Substitutions in a minibinder against methylmalonic aciduria and homocystinuria type D protein

The target is methylmalonic aciduria and homocystinuria type D protein from Oscillatoriales.

Target sequence: MSDNITEVRSPDISIHPPTAFVAANLRRILPDWHSDDIWIVIFLQRSQFPLTTTNDIIEQEKNRLCDRFLEFAQPVAQQLNSQGWMTDIIYPPSGYPLLSQPGEINHSDALTVATSLNLSLQKGPCTIVIHPQWGTAVYPSVLISSAPPDEINKAIDFAGYRVAPTHKPHR

Starting binder sequence: VDRERYREYLERFERNSERMIERIARGAVEYFKNGPAGFPPSDDPEAAASRFMRRLGKTLARIRESLARRLR

This is the structural model for those sequences.
């Protein structure tokens, strides 16, 4: 029982100011970062199945979506870091950064995405994002950068992706 | 692209990969008993921890190879 996606769906990519939680806890998540001027890049994907259970099919789907996120995040992070902008990829299965010293707490992709996009959470032993169209068939993932949004947008475009133009970017 | 900046990036990646592995390995079984963020708790946390650590190792190795290729 699964809804087959009949078309290849592009990820929903958007750039946001930090949430209150991330702003208040930045040094606990990324202890060697020195800039408070950071931006959150959300890479939101629709999954083939609701991501509410733990079986081999769901685990493989989560792995597939993680690999797709990393295909996006690696070149974006590499470019922004090479330009001197502190930028990191939050590894979605762990919530720890790939490029910076891991902090005393990990990052919750679900909490950040739900807060930034004003989406609901399904509470329980784990926290799951609820999308108004996709239900729990949603995979949240996050890249964090000190680069200004215009430079982040350029790096995303150079990597072959597009930021969603109608989302409310900060002015 | 600045080869020295890429070399620094690779060194930083390798150092922090080791730190991430160490952080998770110290508490891996307890981590999966309580469920990682976004996932339900595991019925077999030792097996889940092993699979997670193997996948993390493969992922980090893939990223390292991609960065190292640019330096060759």
């Amino acid at each position: 029982m699964s809804d087959n996606i009949t078309e290849v769906r592009s990820p929903d990519i958007s750039i946001h100011p930090p949430t209150a939680f991330v702003a208040a806890n930045l040094r606990r998540i990324l202890p060697d970062w020195h800039s408070d001027d950071i931006w959150i890049v959300i890479f939101l994907q629709r999954s083939q199945f609701p991501l509410t259970t733990t079986n081999d099919i769901i685990e493989q789907e989560k792995n597939r979506l993680c690999d797709r996120f990393l295909e996006f995040a690696q070149p974006v992070a590499q470019q922004l870091n090479s330009q001197g902008w502190m930028t990191d990829i939050i590894y979605p299965p762990s919530g720890y950064p790939l490029l910076s010293q891991p902090g005393e707490i990990n990052h919750s992709d679900a909490l950040t995405v739900a807060t930034s996009l004003n989406l609901s959470l399904q509470k329980g032993p784990c926290t799951i994002v609820i999308h108004p169209q996709w239900g729990t068939a949603v995979y949240p993932s996050v890249l964090i950068s000190s680069a200004p949004p215009d430079e982040i947008n350029k790096a995303i475009d150079f990597a072959g992706y597009r930021v969603a133009p109608t989302h409310k970017p900060h002015r | 692209v600045d080869r020295e900046r890429y070399r620094e990036y690779l060194e930083r990646f390798e150092r922090n990969s080791e730190r991430m592995i160490e952080r998770i390995a110290r508490g891996a079984v307890e981590y999966f008993k309580n469920g990682p963020a976004g996932f339900p708790p595991s019925d077999d946390p030792e097996a889940a921890a092993s699979r997670f650590m193997r996948r993390l190792g493969k992922t980090l190795a893939r990223i390292r190879e991609s960065l190292a290729r640019r330096l060759r």

All structures and binding outcomes here are computed predictions, and none comes from an experiment.

What happens when the binder's Asn16 is changed to Val? Predicted affinity falls, so the starting design remains the baseline, the best design so far. Asn16, on the first helix, hydrogen bonds to the backbone of target Leu99 and Gln101 and lies against Leu99 and Ser100. The variant cannot be placed with confidence. Valine has no polar side-chain atoms, so losing the hold on this target loop is a likely cause.

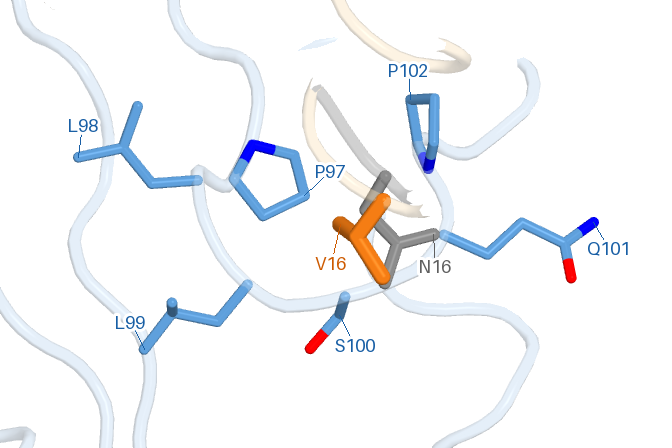
Asn16 to Val, laid onto the earlier design's pose near target Leu99, Ser100 and Gln101, with the old side chain gray, the new one orange and target residues blue. The close-ups each come from a single predicted structure, whose polar contacts are dashed; a bond that most other predictions lack is treated as absent in the text.

How does the binder fare with Arg23 to Glu? Predicted binding is reduced, and the substitution is dropped. Arg23 rests on target Tyr96 and hydrogen bonds to the backbone of Gly103, while the variant has no reliable pose. Glutamate is shorter and cannot donate a hydrogen bond to a backbone carbonyl, which may explain the loss.

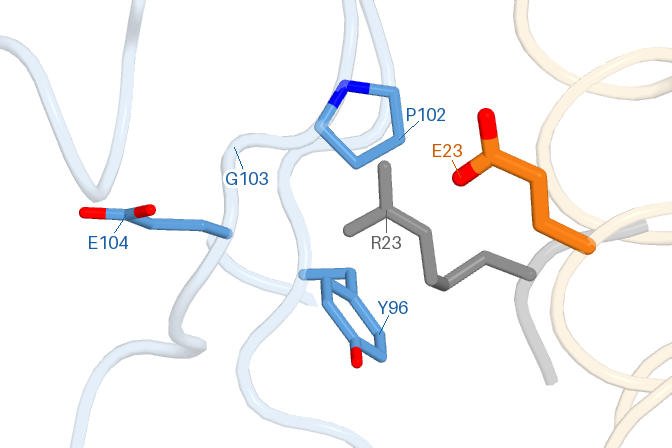
Arg23 to Glu, with target Tyr96, Pro102, Gly103 and Glu104.

What does Met20 to Tyr do in the binder? It lowers predicted affinity, and the baseline stands. The flexible methionine fits against target Tyr96 and Leu98. With tyrosine the position of the binder becomes uncertain, perhaps because a broad, rigid ring is hard to fit into that space.

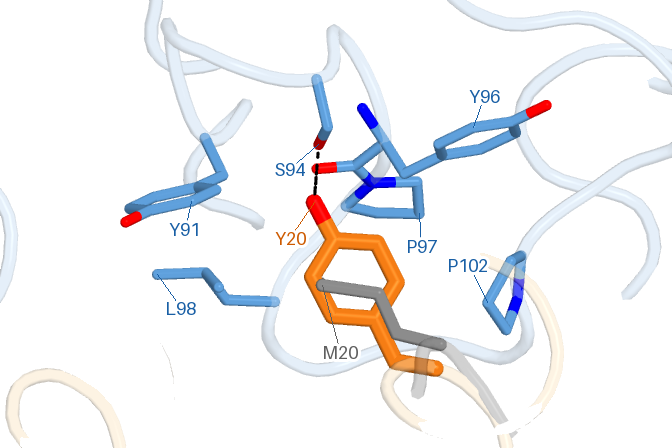
Met20 to Tyr, with target Tyr96, Pro97 and Leu98.

What follows from changing binder Arg12 to Asn? Predicted affinity falls, so the arginine stays. It hydrogen bonds to target Asn81, which the much shorter asparagine may be unable to reach. The variant gives no dependable complex in which to check that idea.

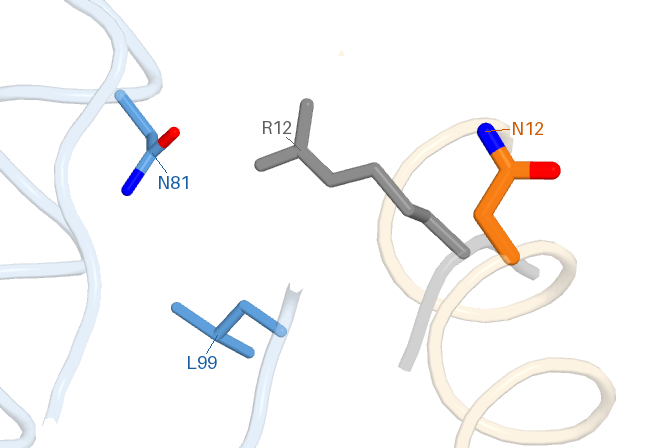
Arg12 to Asn, laid onto the earlier design's pose, with target Asn81 and Leu99.

What is the effect of Tyr9 to Leu in the binder? Predicted binding is greatly improved, and this becomes the baseline. Tyrosine touched target Gln78, Asn81 and Leu99, whereas leucine keeps only Asn81. Elsewhere, binder Asn16 trades its packing on Leu99 for Gln101, Phe39 meets Ser94, and Phe52 meets Tyr91. The hydrogen bonds from binder Arg5 to Ser82 and from Arg12 to Asn81 disappear. The smaller side chain may let the whole binder settle differently, with fit mattering more than the reach of one residue.

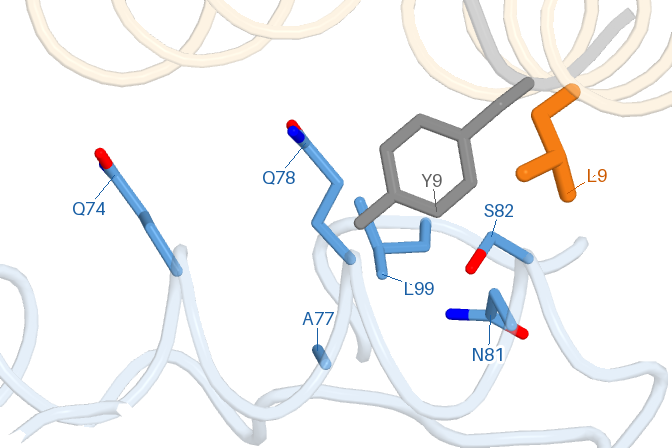
Tyr9 to Leu, with target Gln78, Asn81, Ser82 and Leu99.

What if the binder takes Arg55 to Ile, Leu56 to Glu and Leu67 to Ile together? Predicted affinity falls sharply, and none is kept. On the second helix, Arg55 hydrogen bonds to target Asn63 and forms a salt bridge with Asp67, Leu56 lies on Tyr91, and Leu67 touches Gln78. No trustworthy pose emerges for the variant. Removing a charge pair and putting an acid against an aromatic ring could both be costly, but this round cannot divide the blame.

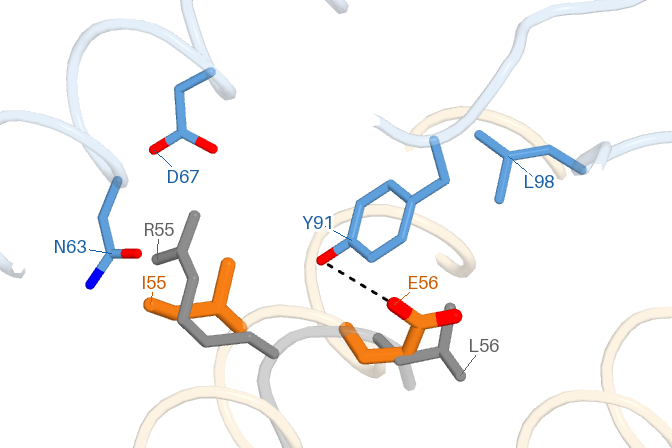
Arg55 to Ile and Leu56 to Glu, with target Asn63, Asp67, Tyr91 and Leu98.

What comes of binder Ala28 to Phe? Predicted binding is essentially unchanged, and the baseline keeps alanine. Neither side chain touches the target consistently, so the ring seems to add little in this setting. Binder Arg23 picks up packing on target Tyr96, while Phe39 leaves Ser94.

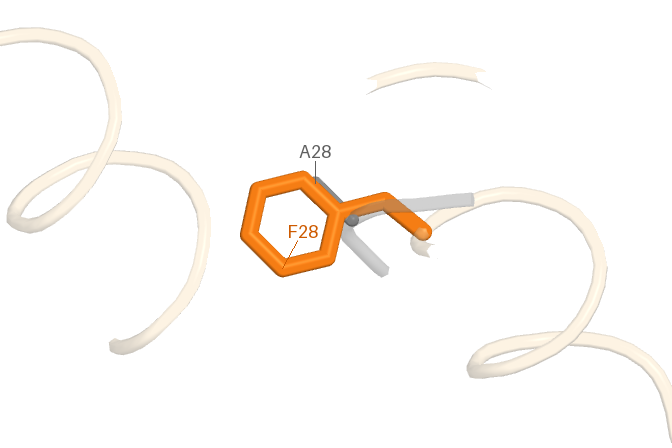
Ala28 to Phe, with no target residue near enough to draw.

How do Leu9 to Gln, Arg19 to Glu and Thr59 to Asn act together in the binder? Predicted binding is strongly reduced, and all are discarded. Gln9 only grazes target Asn81 and Ser82, where leucine sat against Asn81. Glu19 still touches Pro102 but lacks the arginine's hydrogen bond to Gln101. Asn59 stays on Leu70 and Tyr91 and adds a hydrogen bond to Tyr91, but loses Leu98. Binder Tyr6, Phe52 and Ile63 also lose packing, while Arg23 and Arg70 gain some. Weaker nonpolar packing may contribute, though no single substitution can be held responsible.

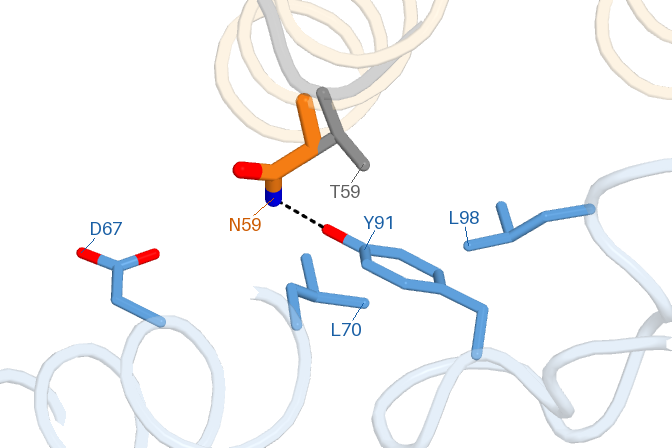
Thr59 to Asn, with target Leu70, Tyr91 and Leu98.

What happens with Ala37 to Arg in the binder's loop? Predicted affinity holds about level, and the baseline is retained. Alanine has no lasting contact, and arginine merely brushes target Asn106, probably remaining mostly in solvent. Binder Leu9 also reaches Ser82, to no evident benefit.

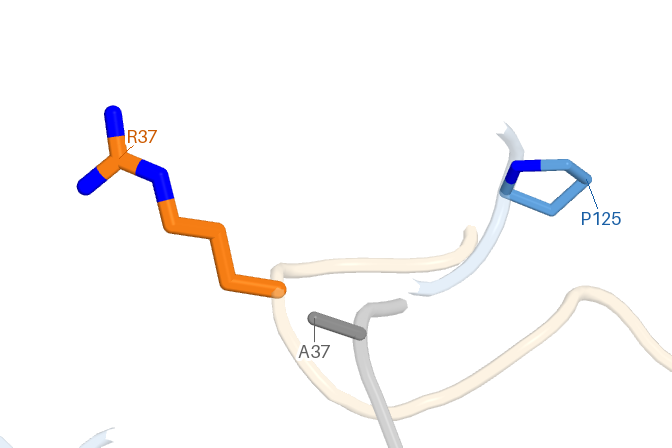
Ala37 to Arg, with target Pro125.

What about combining Met20 to Ile, Ala28 to Phe and Ala37 to Arg in the binder? Predicted affinity rises, and all three enter the baseline. Met20 had been lying on target Pro97 and Leu98; isoleucine keeps Leu98 and meets Pro102 instead. Phe28 and Arg37 stay clear of the target. Binder Arg23 gains packing on Tyr96 and Arg55 a hydrogen bond to the backbone of Asn63, while Phe39 leaves Ser94 and Thr59 leaves Tyr91. A compact hydrophobic side chain plausibly suits position 20, and the other two substitutions were neutral singly. Still, Ile20 is never tested alone, so the gain belongs to the combination.

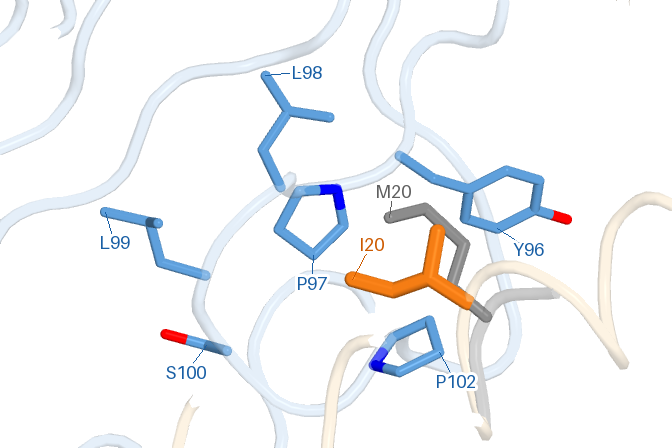
Met20 to Ile, with target Pro97, Leu98 and Pro102.

How does the binder respond to Ile24 to Asn? Predicted binding is improved, and Asn24 is carried forward. Isoleucine sat against target Ser94 and Tyr96. Asparagine stays on Tyr96 and hydrogen bonds to Ser94, suggesting that this spot rewards a polar partner for the serine. Binder Phe28 now reaches Pro93 and Ser94, which may also help. The gain comes even though binder Arg37 approaches the similarly charged target Lys123.

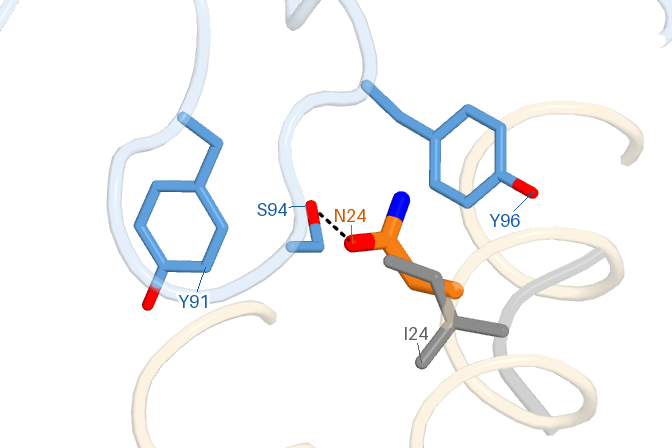
Ile24 to Asn, with target Tyr91, Ser94 and Tyr96.

What does binder Arg70 to Asn bring? Predicted affinity falls, and Arg70 remains. Both side chains only skim target Gln78, so the local contacts do not explain the result. Farther away, binder Phe28 loses Pro93 and Ser94, Phe52 regains Tyr91, and Arg37 moves away from Lys123, so the effect may be indirect.

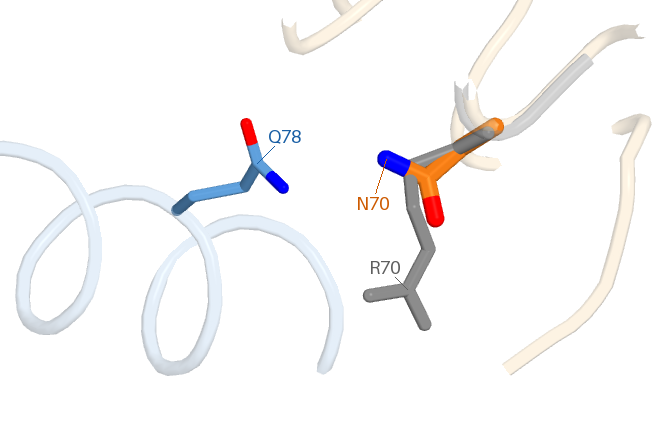
Arg70 to Asn, with target Gln78.

What is the result of Ser66 to Tyr in the binder? Predicted binding is much the same, so serine stays. Its hydrogen bond to target Gln78 gives way to a ring lying across Gln74, Pro75 and Gln78, while binder Tyr6 loses its contact with Gln78. The added packing may simply offset those losses.

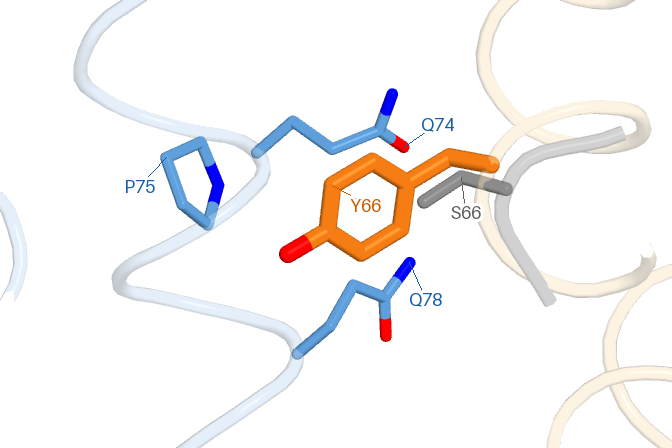
Ser66 to Tyr, with target Gln74, Pro75 and Gln78.

What happens when binder Thr59 becomes Val? Predicted affinity is about unchanged, and the baseline keeps threonine. The two side chains have nearly the same shape, and both sit against target Leu70 and Leu98. The threonine hydroxyl therefore seems to matter little here.

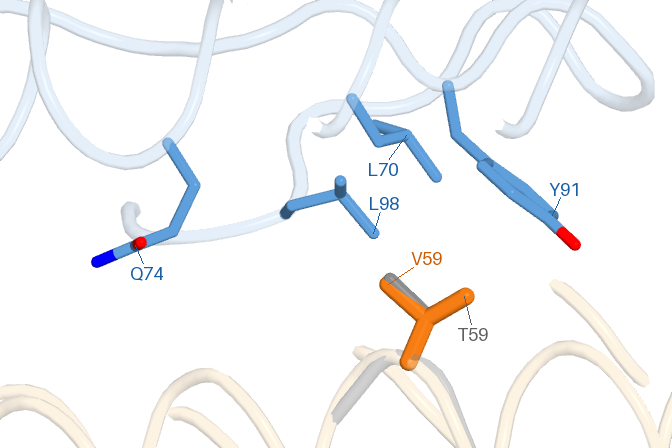
Thr59 to Val, with target Leu70, Tyr91 and Leu98.

How does Gly27 to Ala affect the binder? There is no clear shift in predicted binding, and it is not adopted. Glycine makes no regular contact, and the added methyl group just reaches target Tyr96 as binder Asn24 loses its packing on that ring. Alanine usually favors a helix more than glycine does, but no advantage shows here.

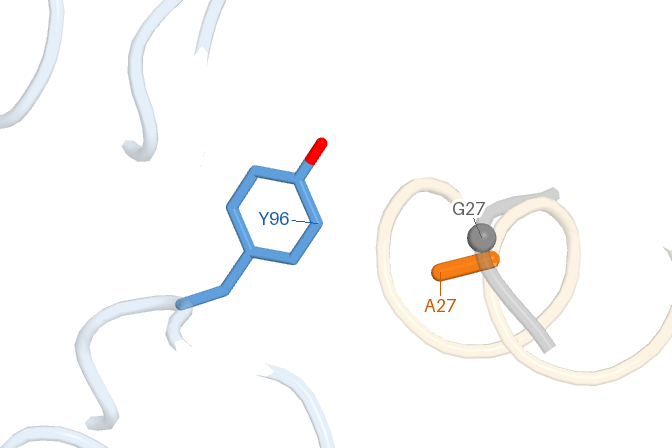
Gly27 to Ala, with target Tyr96.

What comes of Pro36 to Ile in the binder's loop? Predicted affinity rises, making this the new baseline. Proline rested on target Pro125, which isoleucine hardly meets, so the gain probably arises elsewhere. Binder Phe28 reaches Tyr91, and Tyr31 lies against Ser94 and hydrogen bonds to its backbone. Binder Arg37 also moves away from Lys123, although Asn16 loses packing on Gln101 and Ile20 on Pro102. Removing the rigid proline may free the loop and the adjoining helix end to sit more favorably.

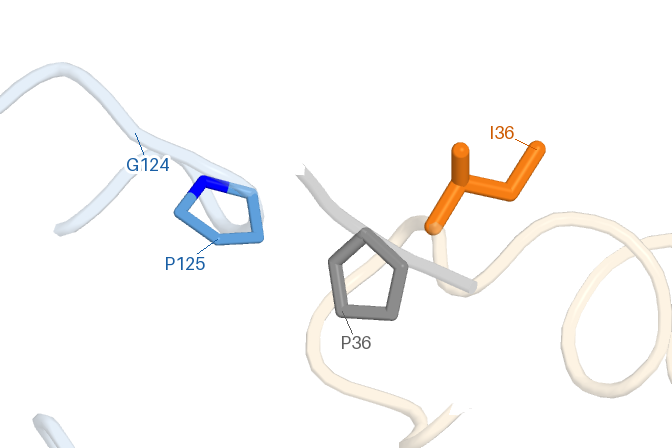
Pro36 to Ile, with target Gly124 and Pro125.

Which design is best overall? It is this last baseline, which carries Tyr9 to Leu, Met20 to Ile, Ile24 to Asn, Ala28 to Phe, Pro36 to Ile and Ala37 to Arg. Its predicted binding is far better than that of the starting design, and its interface is modelled with confidence.

Final binder sequence: VDRERYRELLERFERNSERIIERNARGFVEYFKNGIRGFPPSDDPEAAASRFMRRLGKTLARIRESLARRLR

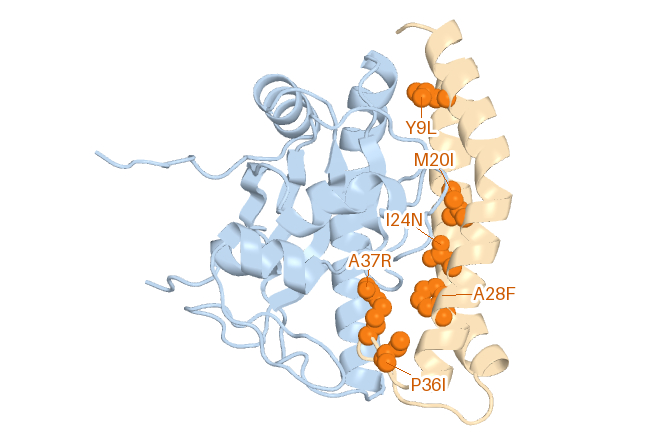
The whole final complex, with the target pale blue, the binder pale orange and the side chains that differ from the start as orange spheres.

What does this target want from a binder? The predictions favor a first helix that follows the target loop from Pro93 to Gly103. Hydrophobic binder residues Phe13 and Ile20 cover Leu98 and Leu99, and Phe28 lies on Tyr91, Pro93 and Ser94. Polar residues supply hydrogen bonds: Asn16 to the backbone of Leu99, Arg23 to that of Gly103, and Asn24 and Tyr31 to Ser94. Beside target Asn81 and Ser82, leucine at binder position 9 is strongly preferred to tyrosine. In the binder's loop, isoleucine is favored over proline at 36, and Arg37 ends up bonding to the backbone of target Pro92 and His107.

On the second helix, the favored design pairs binder Arg51 and Arg55 with target Glu59 and Asp67, and places nonpolar Phe52, Leu56 and Ile63 on Pro93, Tyr91 and the Leu98 and Leu99 pair, respectively. Binder position 59 accepts threonine or valine, and 66 accepts serine or tyrosine. The predictions argue against valine at 16, tyrosine at 20, glutamate at 23, and asparagine in place of Arg12 or Arg70. They also disfavor the combined substitutions at 55, 56 and 67 and at 9, 19 and 59, although the individual costs within those sets remain unknown.